# Designing a minibinder against ATP synthase subunit delta

The target is ATP synthase subunit delta from Clostridium sp., possibly a single domain of it.

Target sequence: MPMEALREAAELVHTEPKLMQALADPEIYIEEKYAVIDRLFPEQTRNFIKLLCRQSEIQELDGITEAYQQYLDAHRRVLKATIYYVTPPDEKQLAGIEAFLKRQYQAEQVELRQVQNRDLIGGFVLEAEGQEYDWSLRGRLNNLTNELSRR

Starting binder sequence: MTKKELKKELKELEKEFQKFLEKKEDEFEKKHGIEFMSEEWWDYMVKSEEVKGLEALYEDNEEDKKIVKEFEKKFLKLLKELN

Modelled complex:
């Protein structure tokens, strides 16, 4: 089901409040809801909208649309990541990072931001998908300092 | 020591540590047959996540672990004196 068609369906319900009322109304026969859906909704969404009506979940359409967008973003195959370093990676090393990220996160393409950070002292930090791989001396020293402060 | 002198010593220590890391990176490549920061290298580092990053370069060598501990002591001393 195309995301664009699902967005059109959600927008239709937002611009027509009486349509939401009708589709959510348990007093309306399901066959009447189906006839309305077949007239007004994008063809690719009709079976999905009908399912939501059968399950009494049509009011959740906005939340479901948002979750589906997040699911598509996770499978969009373009990964955004950042590499922090002291010494810039050469082209061969950058290719290795991108190949790893593509395979680790099942991405088709990688948008790798390169940021020099001499405060790392040595090593590097790779950030991707909310994960941080801190291989820097600064990170290790910070952990040691935090341990001393807890005493 | 002056604040300027402490910053100079810190910078020299950083250079020494980077040279040590480069040596360990070369040794890692020879030991495992994989190039530094290659796809295979990254796979190894992620698989070794319990090994905590940099330690993967020297964890199997007691002498290297002692050398790193000495670097850490020197860094902590200099950073404390800068404050």
């Amino acid at each position: 089901m195309p995301m664009e068609a699902l967005r059109e369906a959600a927008e239709l319900v937002h611009t027509e409040p009486k349509l939401m009322q009708a589709l959510a109304d348990p007093e309306i026969y399901i066959e009447e809801k189906y006839a309305v859906i077949d007239r007004l909704f994008p063809e690719q969404t009709r079976n999905f909208i009908k399912l939501l009506c059968r399950q009494s979940e049509i009011q959740e359409l906005d939340g479901i649309t948002e979750a589906y967008q997040q699911y598509l973003d996770a499978h969009r195959r373009v990964l955004k990541a950042t590499i922090y370093y002291v010494t810039p990676p050469d082209e061969k090393q950058l290719a290795g990072i991108e190949a790893f990220l593509k395979r680790q996160y099942q991405a088709e393409q990688v948008e790798l931001r390169q940021v020099q950070n001499r405060d790392l002292i040595g090593g590097f930090v790779l950030e991707a998908e909310g994960q941080e791989y801190d291989w820097s001396l600064r990170g290790r020293l910070n952990n040691l300092t935090n341990e001393l402060s807890r005493r | 020591m002056t604040k300027k002198e402490l910053k100079k010593e810190l910078k020299e220590l950083e250079k020494e540590f980077q040279k040590f890391l480069e040596k360990k990176e070369d040794e890692f490549e020879k030991k495992h047959g994989i190039e530094f920061m290659s796809e295979e290298w990254w796979d190894y580092m992620v698989k070794s996540e319990e090994v905590k990053g940099l330690e993967a370069l020297y964890e199997d060598n007691e002498e290297d672990k002692k050398i790193v501990k000495e670097f850490e002591k020197k860094f902590l001393k200099l950073l404390k004196e800068l404050n």

Every structure here, and the effect of every sequence change, is a computational prediction rather than a measurement.

## Variant 1

Q: The starting binder is the first template, meaning the best design so far. Its loop residue Glu50 has no stable target contact. What does swapping Glu50 to Lys do?

A: The variant ranks level with the template, which stays. Lys50 also finds no steady partner, probably explaining why the charge reversal matters little.

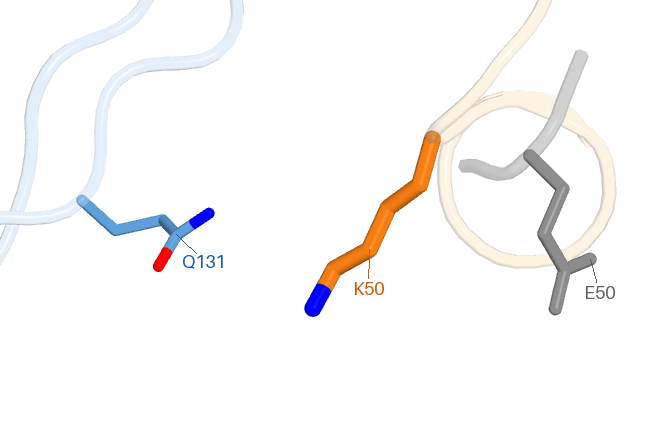
Glu50 to Lys near target Gln131, with the old side chain gray, the new one orange and target residues blue. Dashes in these pictures mark polar contacts in a single prediction; the description keeps to bonds found in a majority of the models.

## Variant 2

Q: Binder Leu76, in helix 4, rests on target Leu141. How does Leu76 to Tyr fare?

A: Predicted binding is essentially unchanged, and the swap is dropped. Tyr76 meets target Leu148 instead, while binder Tyr58 gains a hydrogen bond to target Arg140. Trading one leucine partner for another may be an even exchange.

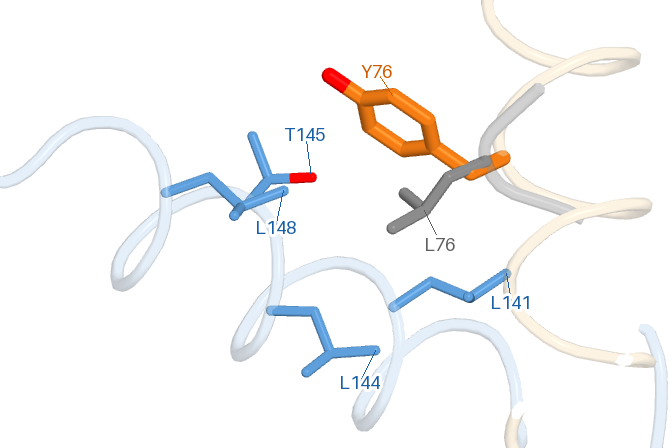
Leu76 to Tyr, with target Leu141, Leu144, Thr145 and Leu148.

## Variant 3

Q: In binder helix 1, Phe17 lies against target Leu137. What follows from Phe17 to Ile?

A: The variant scores about the same and is set aside. Ile17 still reaches Leu137, suggesting that this nonpolar contact does not require a ring.

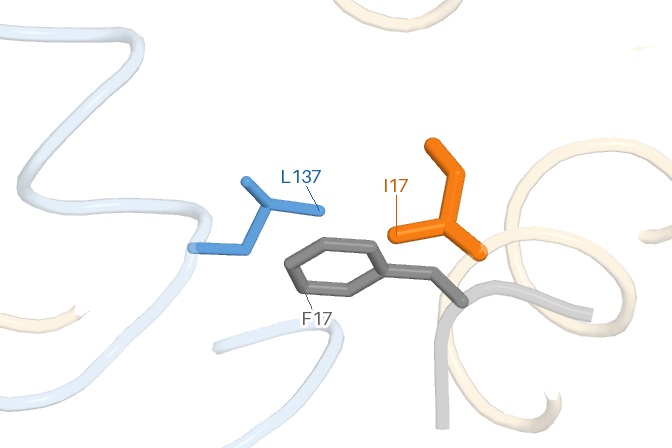
Phe17 to Ile, with target Leu137.

## Variant 4

Q: Binder Phe75, in helix 4, contacts target Ile121, Leu137 and Leu141. What about Phe75 to Val?

A: The ranking hardly moves, so Phe75 stays. The smaller valine reaches only Leu141. New polar links, from binder Glu14 to target Arg118 and binder Tyr58 to target Arg140, may offset the lost packing.

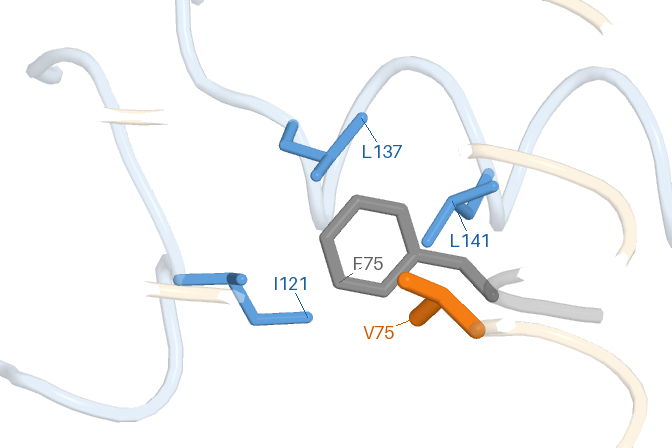
Phe75 to Val, with target Ile121, Leu137 and Leu141.

## Variant 5

Q: Binder Glu14, in helix 1, leans on Ile121 in a target loop. How does Glu14 to Asp compare?

A: It matches the template in silico and is not kept. Asp14 preserves both the charge and the Ile121 contact, so the shorter chain seems sufficient.

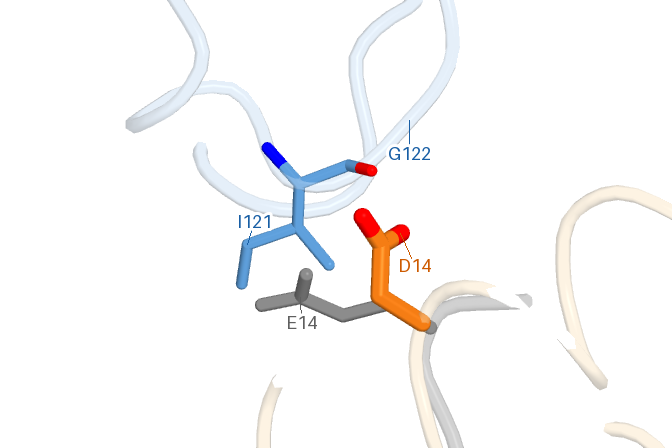
Glu14 to Asp, with target Ile121 and Gly122.

## Variant 6

Q: Binder Met37 touches target Pro89, Gln93 and Ile97, and Leu76 touches target Leu141. Binder Glu39 (helix 2) and Glu55 (helix 3) form salt bridges with target Arg103 and Arg140, respectively. What happens with Met37 to Phe, Glu39 to Arg, Glu55 to Asp and Leu76 to Phe?

A: The combination underperforms in silico and is discarded. No reliable binding geometry emerges. Placing arginine opposite Arg103 could turn attraction into repulsion, though no swap is tested alone.

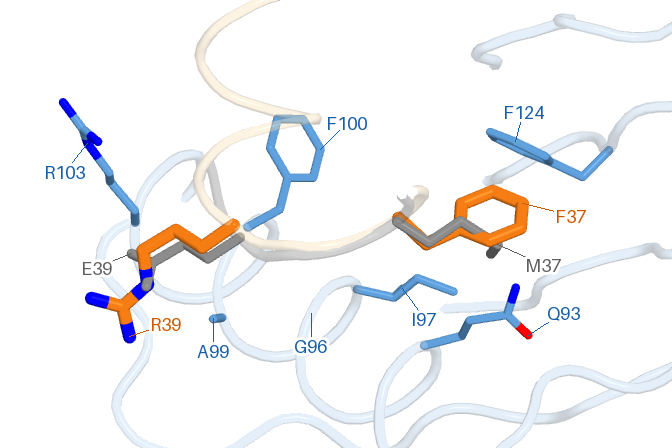
Met37 to Phe and Glu39 to Arg, with target residues including Gln93, Ile97 and Arg103.

## Variant 7

Q: Binder Gln18, in helix 1, hydrogen-bonds to the backbone of target Ile121. What is the effect of Gln18 to Ile?

A: The swap is predicted to boost binding, and this variant becomes the template. Ile18 packs against Ile121, and nonpolar contact may be worth more here than a hydrogen bond that competes with water. Elsewhere, binder Trp42 shifts from target Trp135 to Tyr133, while binder Trp41 and the Lys52 backbone engage Trp135.

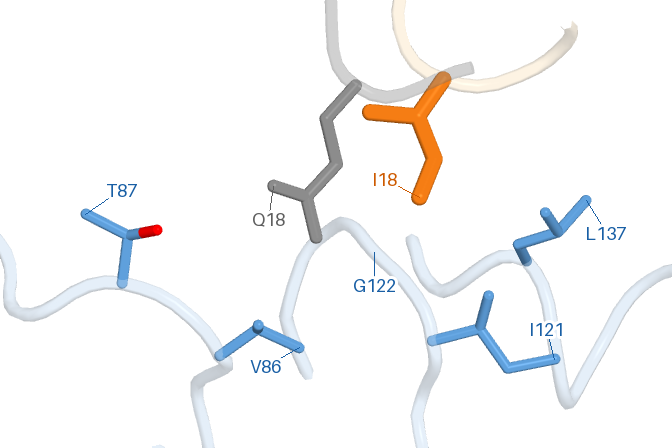
Gln18 to Ile, with target Val86, Thr87, Ile121, Gly122 and Leu137.

## Variant 8

Q: Binder Phe36 now sits on target Phe124, and Leu54 and Leu57 on target Trp135. Binder Glu72 pairs with target Arg140 and touches Leu144. What comes of Phe36 to Arg, Leu54 to Met, Leu57 to Phe and Glu72 to Met?

A: The variant scores far below the template and is rejected. Its placement on the target is uncertain. Charging an aromatic contact and removing a salt bridge are both plausible causes, but their effects cannot be separated.

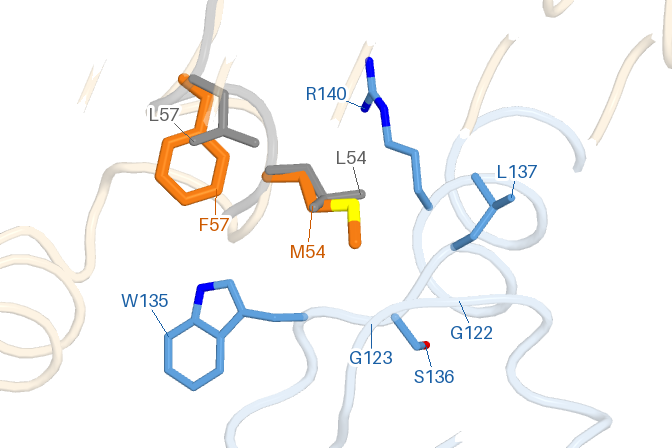
Leu54 to Met and Leu57 to Phe, with target residues including Trp135, Leu137 and Arg140.

## Variant 9

Q: Binder loop residue Ser38 just grazes Gly96 on a target helix. What does Ser38 to Leu do?

A: It is predicted to diminish binding sharply, so Ser38 stays. The complex cannot be modelled with confidence. The loop may approach Gly96 too closely to accommodate a larger side chain.

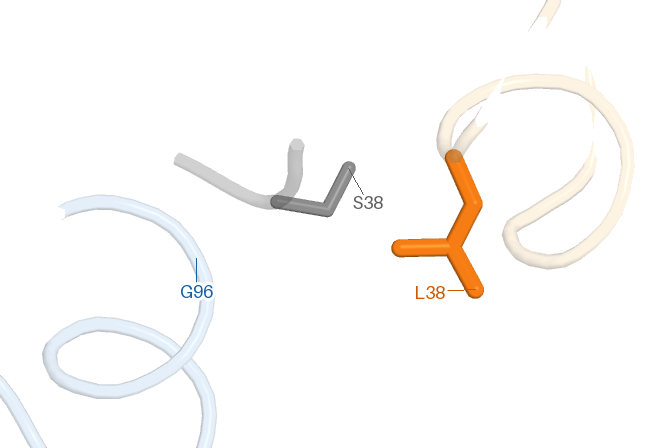
Ser38 to Leu near target Gly96, with the variant overlaid on the earlier design's pose.

## Variant 10

Q: Binder Glu72, in helix 4, forms a salt bridge with target Arg140 and lies against Leu144. How does Glu72 to Arg fare?

A: It ranks far lower and is dropped. No dependable pose remains, probably because a positive charge replaces the acidic partner of Arg140.

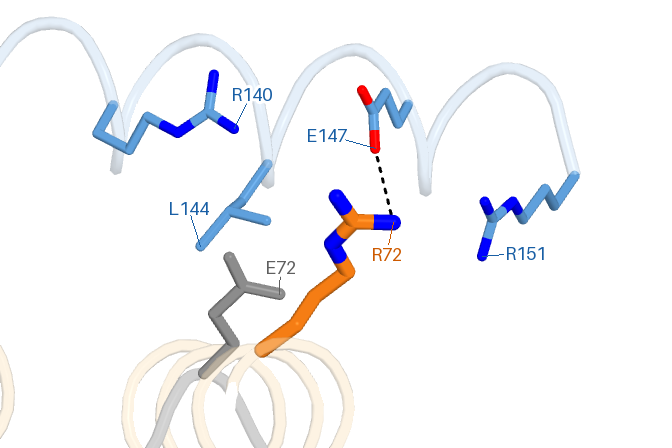
Glu72 to Arg, with target Arg140, Leu144, Glu147 and Arg151.

## Variant 11

Q: Take binder Glu72 again, with its contacts to target Arg140 and Leu144. What about Glu72 to Pro?

A: This variant scores below the template, which is retained. Its docking is uncertain too. Proline cannot supply the salt bridge and may also distort helix 4.

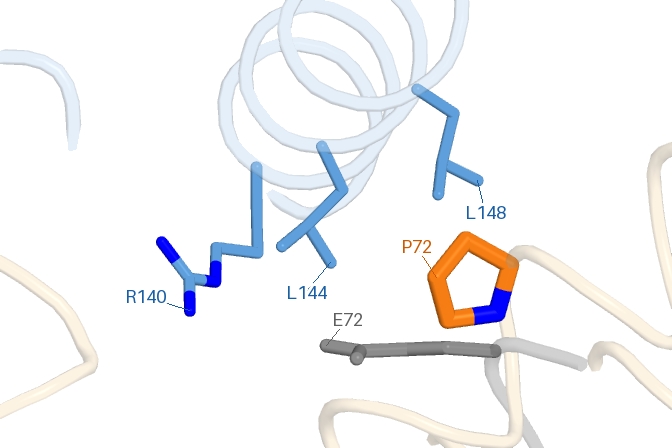
Glu72 to Pro, with target Arg140, Leu144 and Leu148.

## Variant 12

Q: Binder Glu35 and Ser38 brush target Lys92 and Gly96, respectively. Binder Glu39 contacts target Ala99 and Arg103, and Leu54 meets target Trp135. What results from Glu35 to Pro, Ser38 to Asn, Glu39 to Pro and Leu54 to Phe?

A: The set underperforms badly in silico and is abandoned. No trustworthy arrangement is found. Crowding at position 38 or losing the Arg103 salt bridge could be responsible, but neither is isolated.

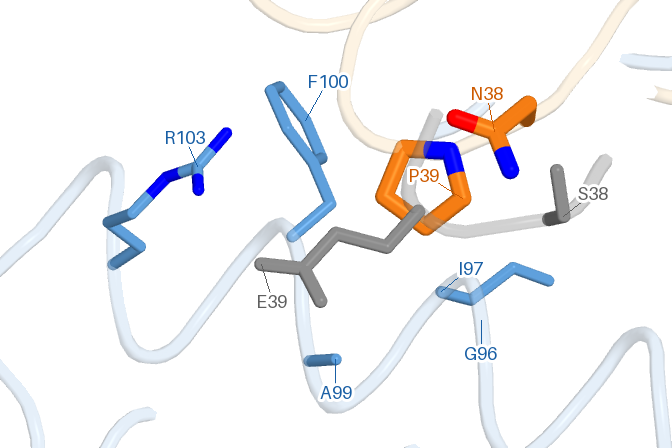
Glu39 to Pro and Ser38 to Asn near target Gly96, Ala99 and Arg103, overlaid on the earlier design's pose.

## Variant 13

Q: Binder Glu39 and Glu72 pair with target Arg103 and Arg140. Binder Phe75 covers target Leu141, and Leu76 covers target Leu144 and Leu148. How do Glu39 to Ser, Glu72 to Arg, Phe75 to Val and Leu76 to Gly perform together?

A: They rank far below the template and are not kept. The binding mode is unresolved. Arg72 alone caused a large drop, so it may suffice to explain this one.

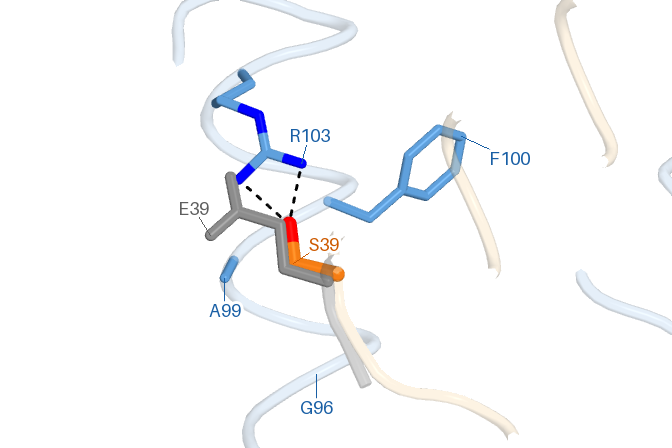
Glu39 to Ser, with target Gly96, Ala99, Phe100 and Arg103.

## Variant 14

Q: Binder Glu25, in helix 1, skims target Trp135. What does Glu25 to Gln change?

A: Predicted binding holds steady, and so does the template. Gln25 makes the same faint contact, suggesting that charge matters little here.

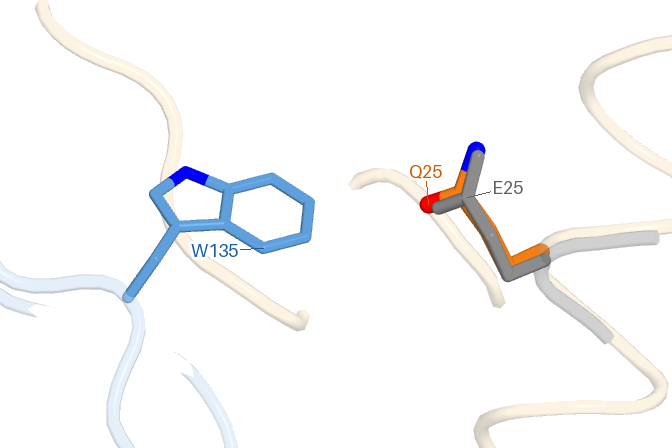
Glu25 to Gln, with target Trp135.

## Variant 15

Q: Binder Glu14, Phe36, Ser38 and Phe75 adjoin target Ile121, Phe124, Gly96 and Leu141, respectively. What follows from Glu14 to Met, Phe36 to Ile, Ser38 to Thr and Phe75 to Val?

A: The group is predicted to diminish binding greatly and is discarded. No convincing complex forms in the prediction. Val75 was tolerated in the starting design, so suspicion leans toward the others, including the lost ring at 36 and added bulk at 38.

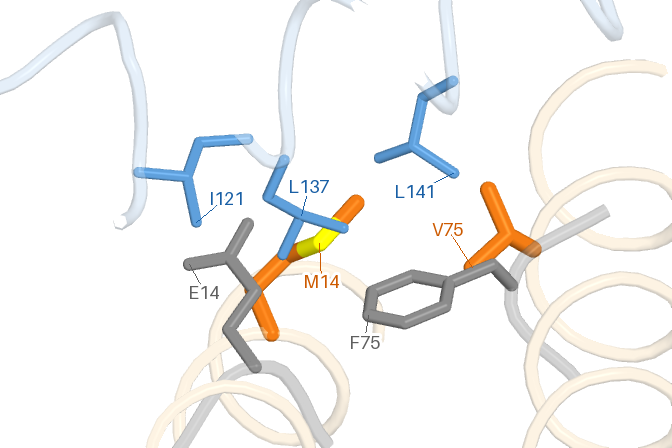
Glu14 to Met and Phe75 to Val, with target Ile121, Leu137 and Leu141.

## Variant 16

Q: Binder Leu54, in helix 3, rests against target Trp135. What does Leu54 to Phe do by itself?

A: It scores far above the template and replaces it. Phe54 spans target Trp135, Ser136, Leu137 and Arg140, and binder Glu14 gains contact with Leu137. The broad ring probably fills the junction of target strand and helix more fully than leucine. In variant 12, the accompanying swaps apparently masked this benefit.

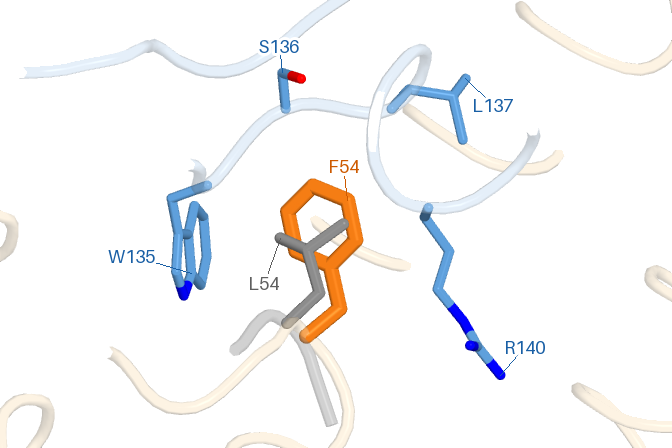
Leu54 to Phe, with target Trp135, Ser136, Leu137 and Arg140.

## Variant 17

Q: Binder loop residues Glu35, Ser48 and Glu50 lack stable target contacts, while Glu49 brushes target Gln104, Gln131 and Tyr133. What comes of Glu35 to Pro, Ser48 to Gly, Glu49 to Asp and Glu50 to Lys?

A: The variant outperforms the template in silico, and all these swaps are kept. The Gly48 backbone hydrogen-bonds to target Gln104, Asp49 settles against Gln131, and Lys50 grazes Tyr133. Pro35 has no steady partner. Glycine's flexibility may help the loop fit, though no single swap can be credited.

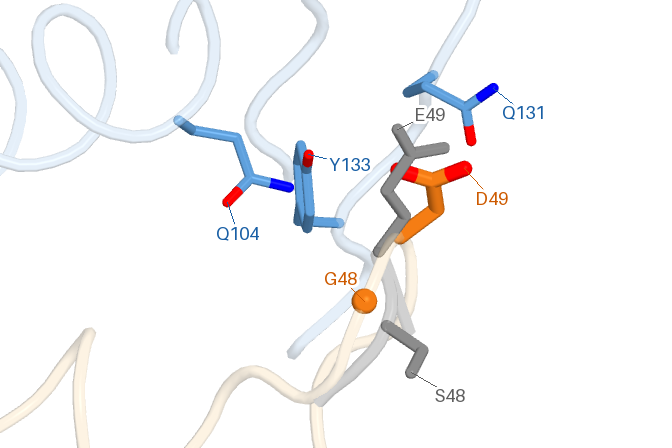
Glu49 to Asp and Ser48 to Gly, with target Gln104, Gln131 and Tyr133.

## What the target wants

Variant 17 is the best design overall and ranks far above the start. It carries Ile18, Pro35, Gly48, Asp49, Lys50 and Phe54.

Final binder sequence: MTKKELKKELKELEKEFIKFLEKKEDEFEKKHGIPFMSEEWWDYMVKGDKVKGFEALYEDNEEDKKIVKEFEKKFLKLLKELN

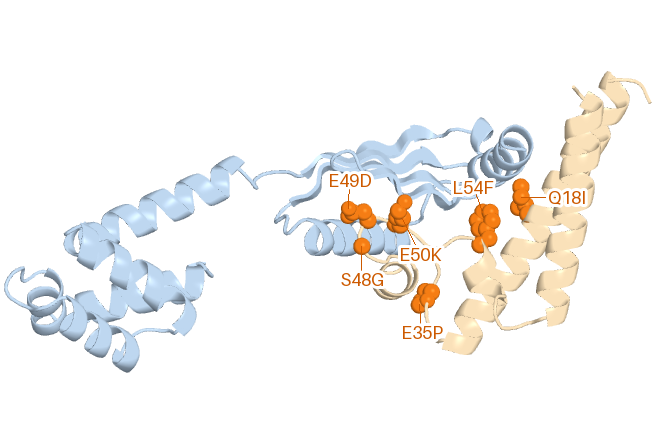
The final complex, with the target pale blue, the binder pale orange and side chains that differ from the start as orange spheres.

The predictions favor broad nonpolar packing, most clearly an aromatic ring at binder position 54 against target Trp135 through Arg140, and a hydrophobic side chain at 18 against target Ile121 and Leu137. Binder Phe36, Met37, Trp41, Trp42 and Val46 cover target Ile97, Phe100, Phe124, Leu126, Tyr133 and Trp135, although none was swapped alone. Binder positions 17, 75 and 76 meet target leucines and tolerated the other hydrophobic residues tried singly.

The modelled interface also pairs binder acids with target arginines: Glu39 and Asp43 with Arg103, and Glu55 and Glu72 with Arg140. The evidence is firmest for Glu72. Binder Gly48 and Asp49 fit near target Gln104 and Gln131, with support only as part of a group.

The predictions disfavor enlarging binder Ser38, replacing Glu72, and combinations that remove Glu39 or Phe36.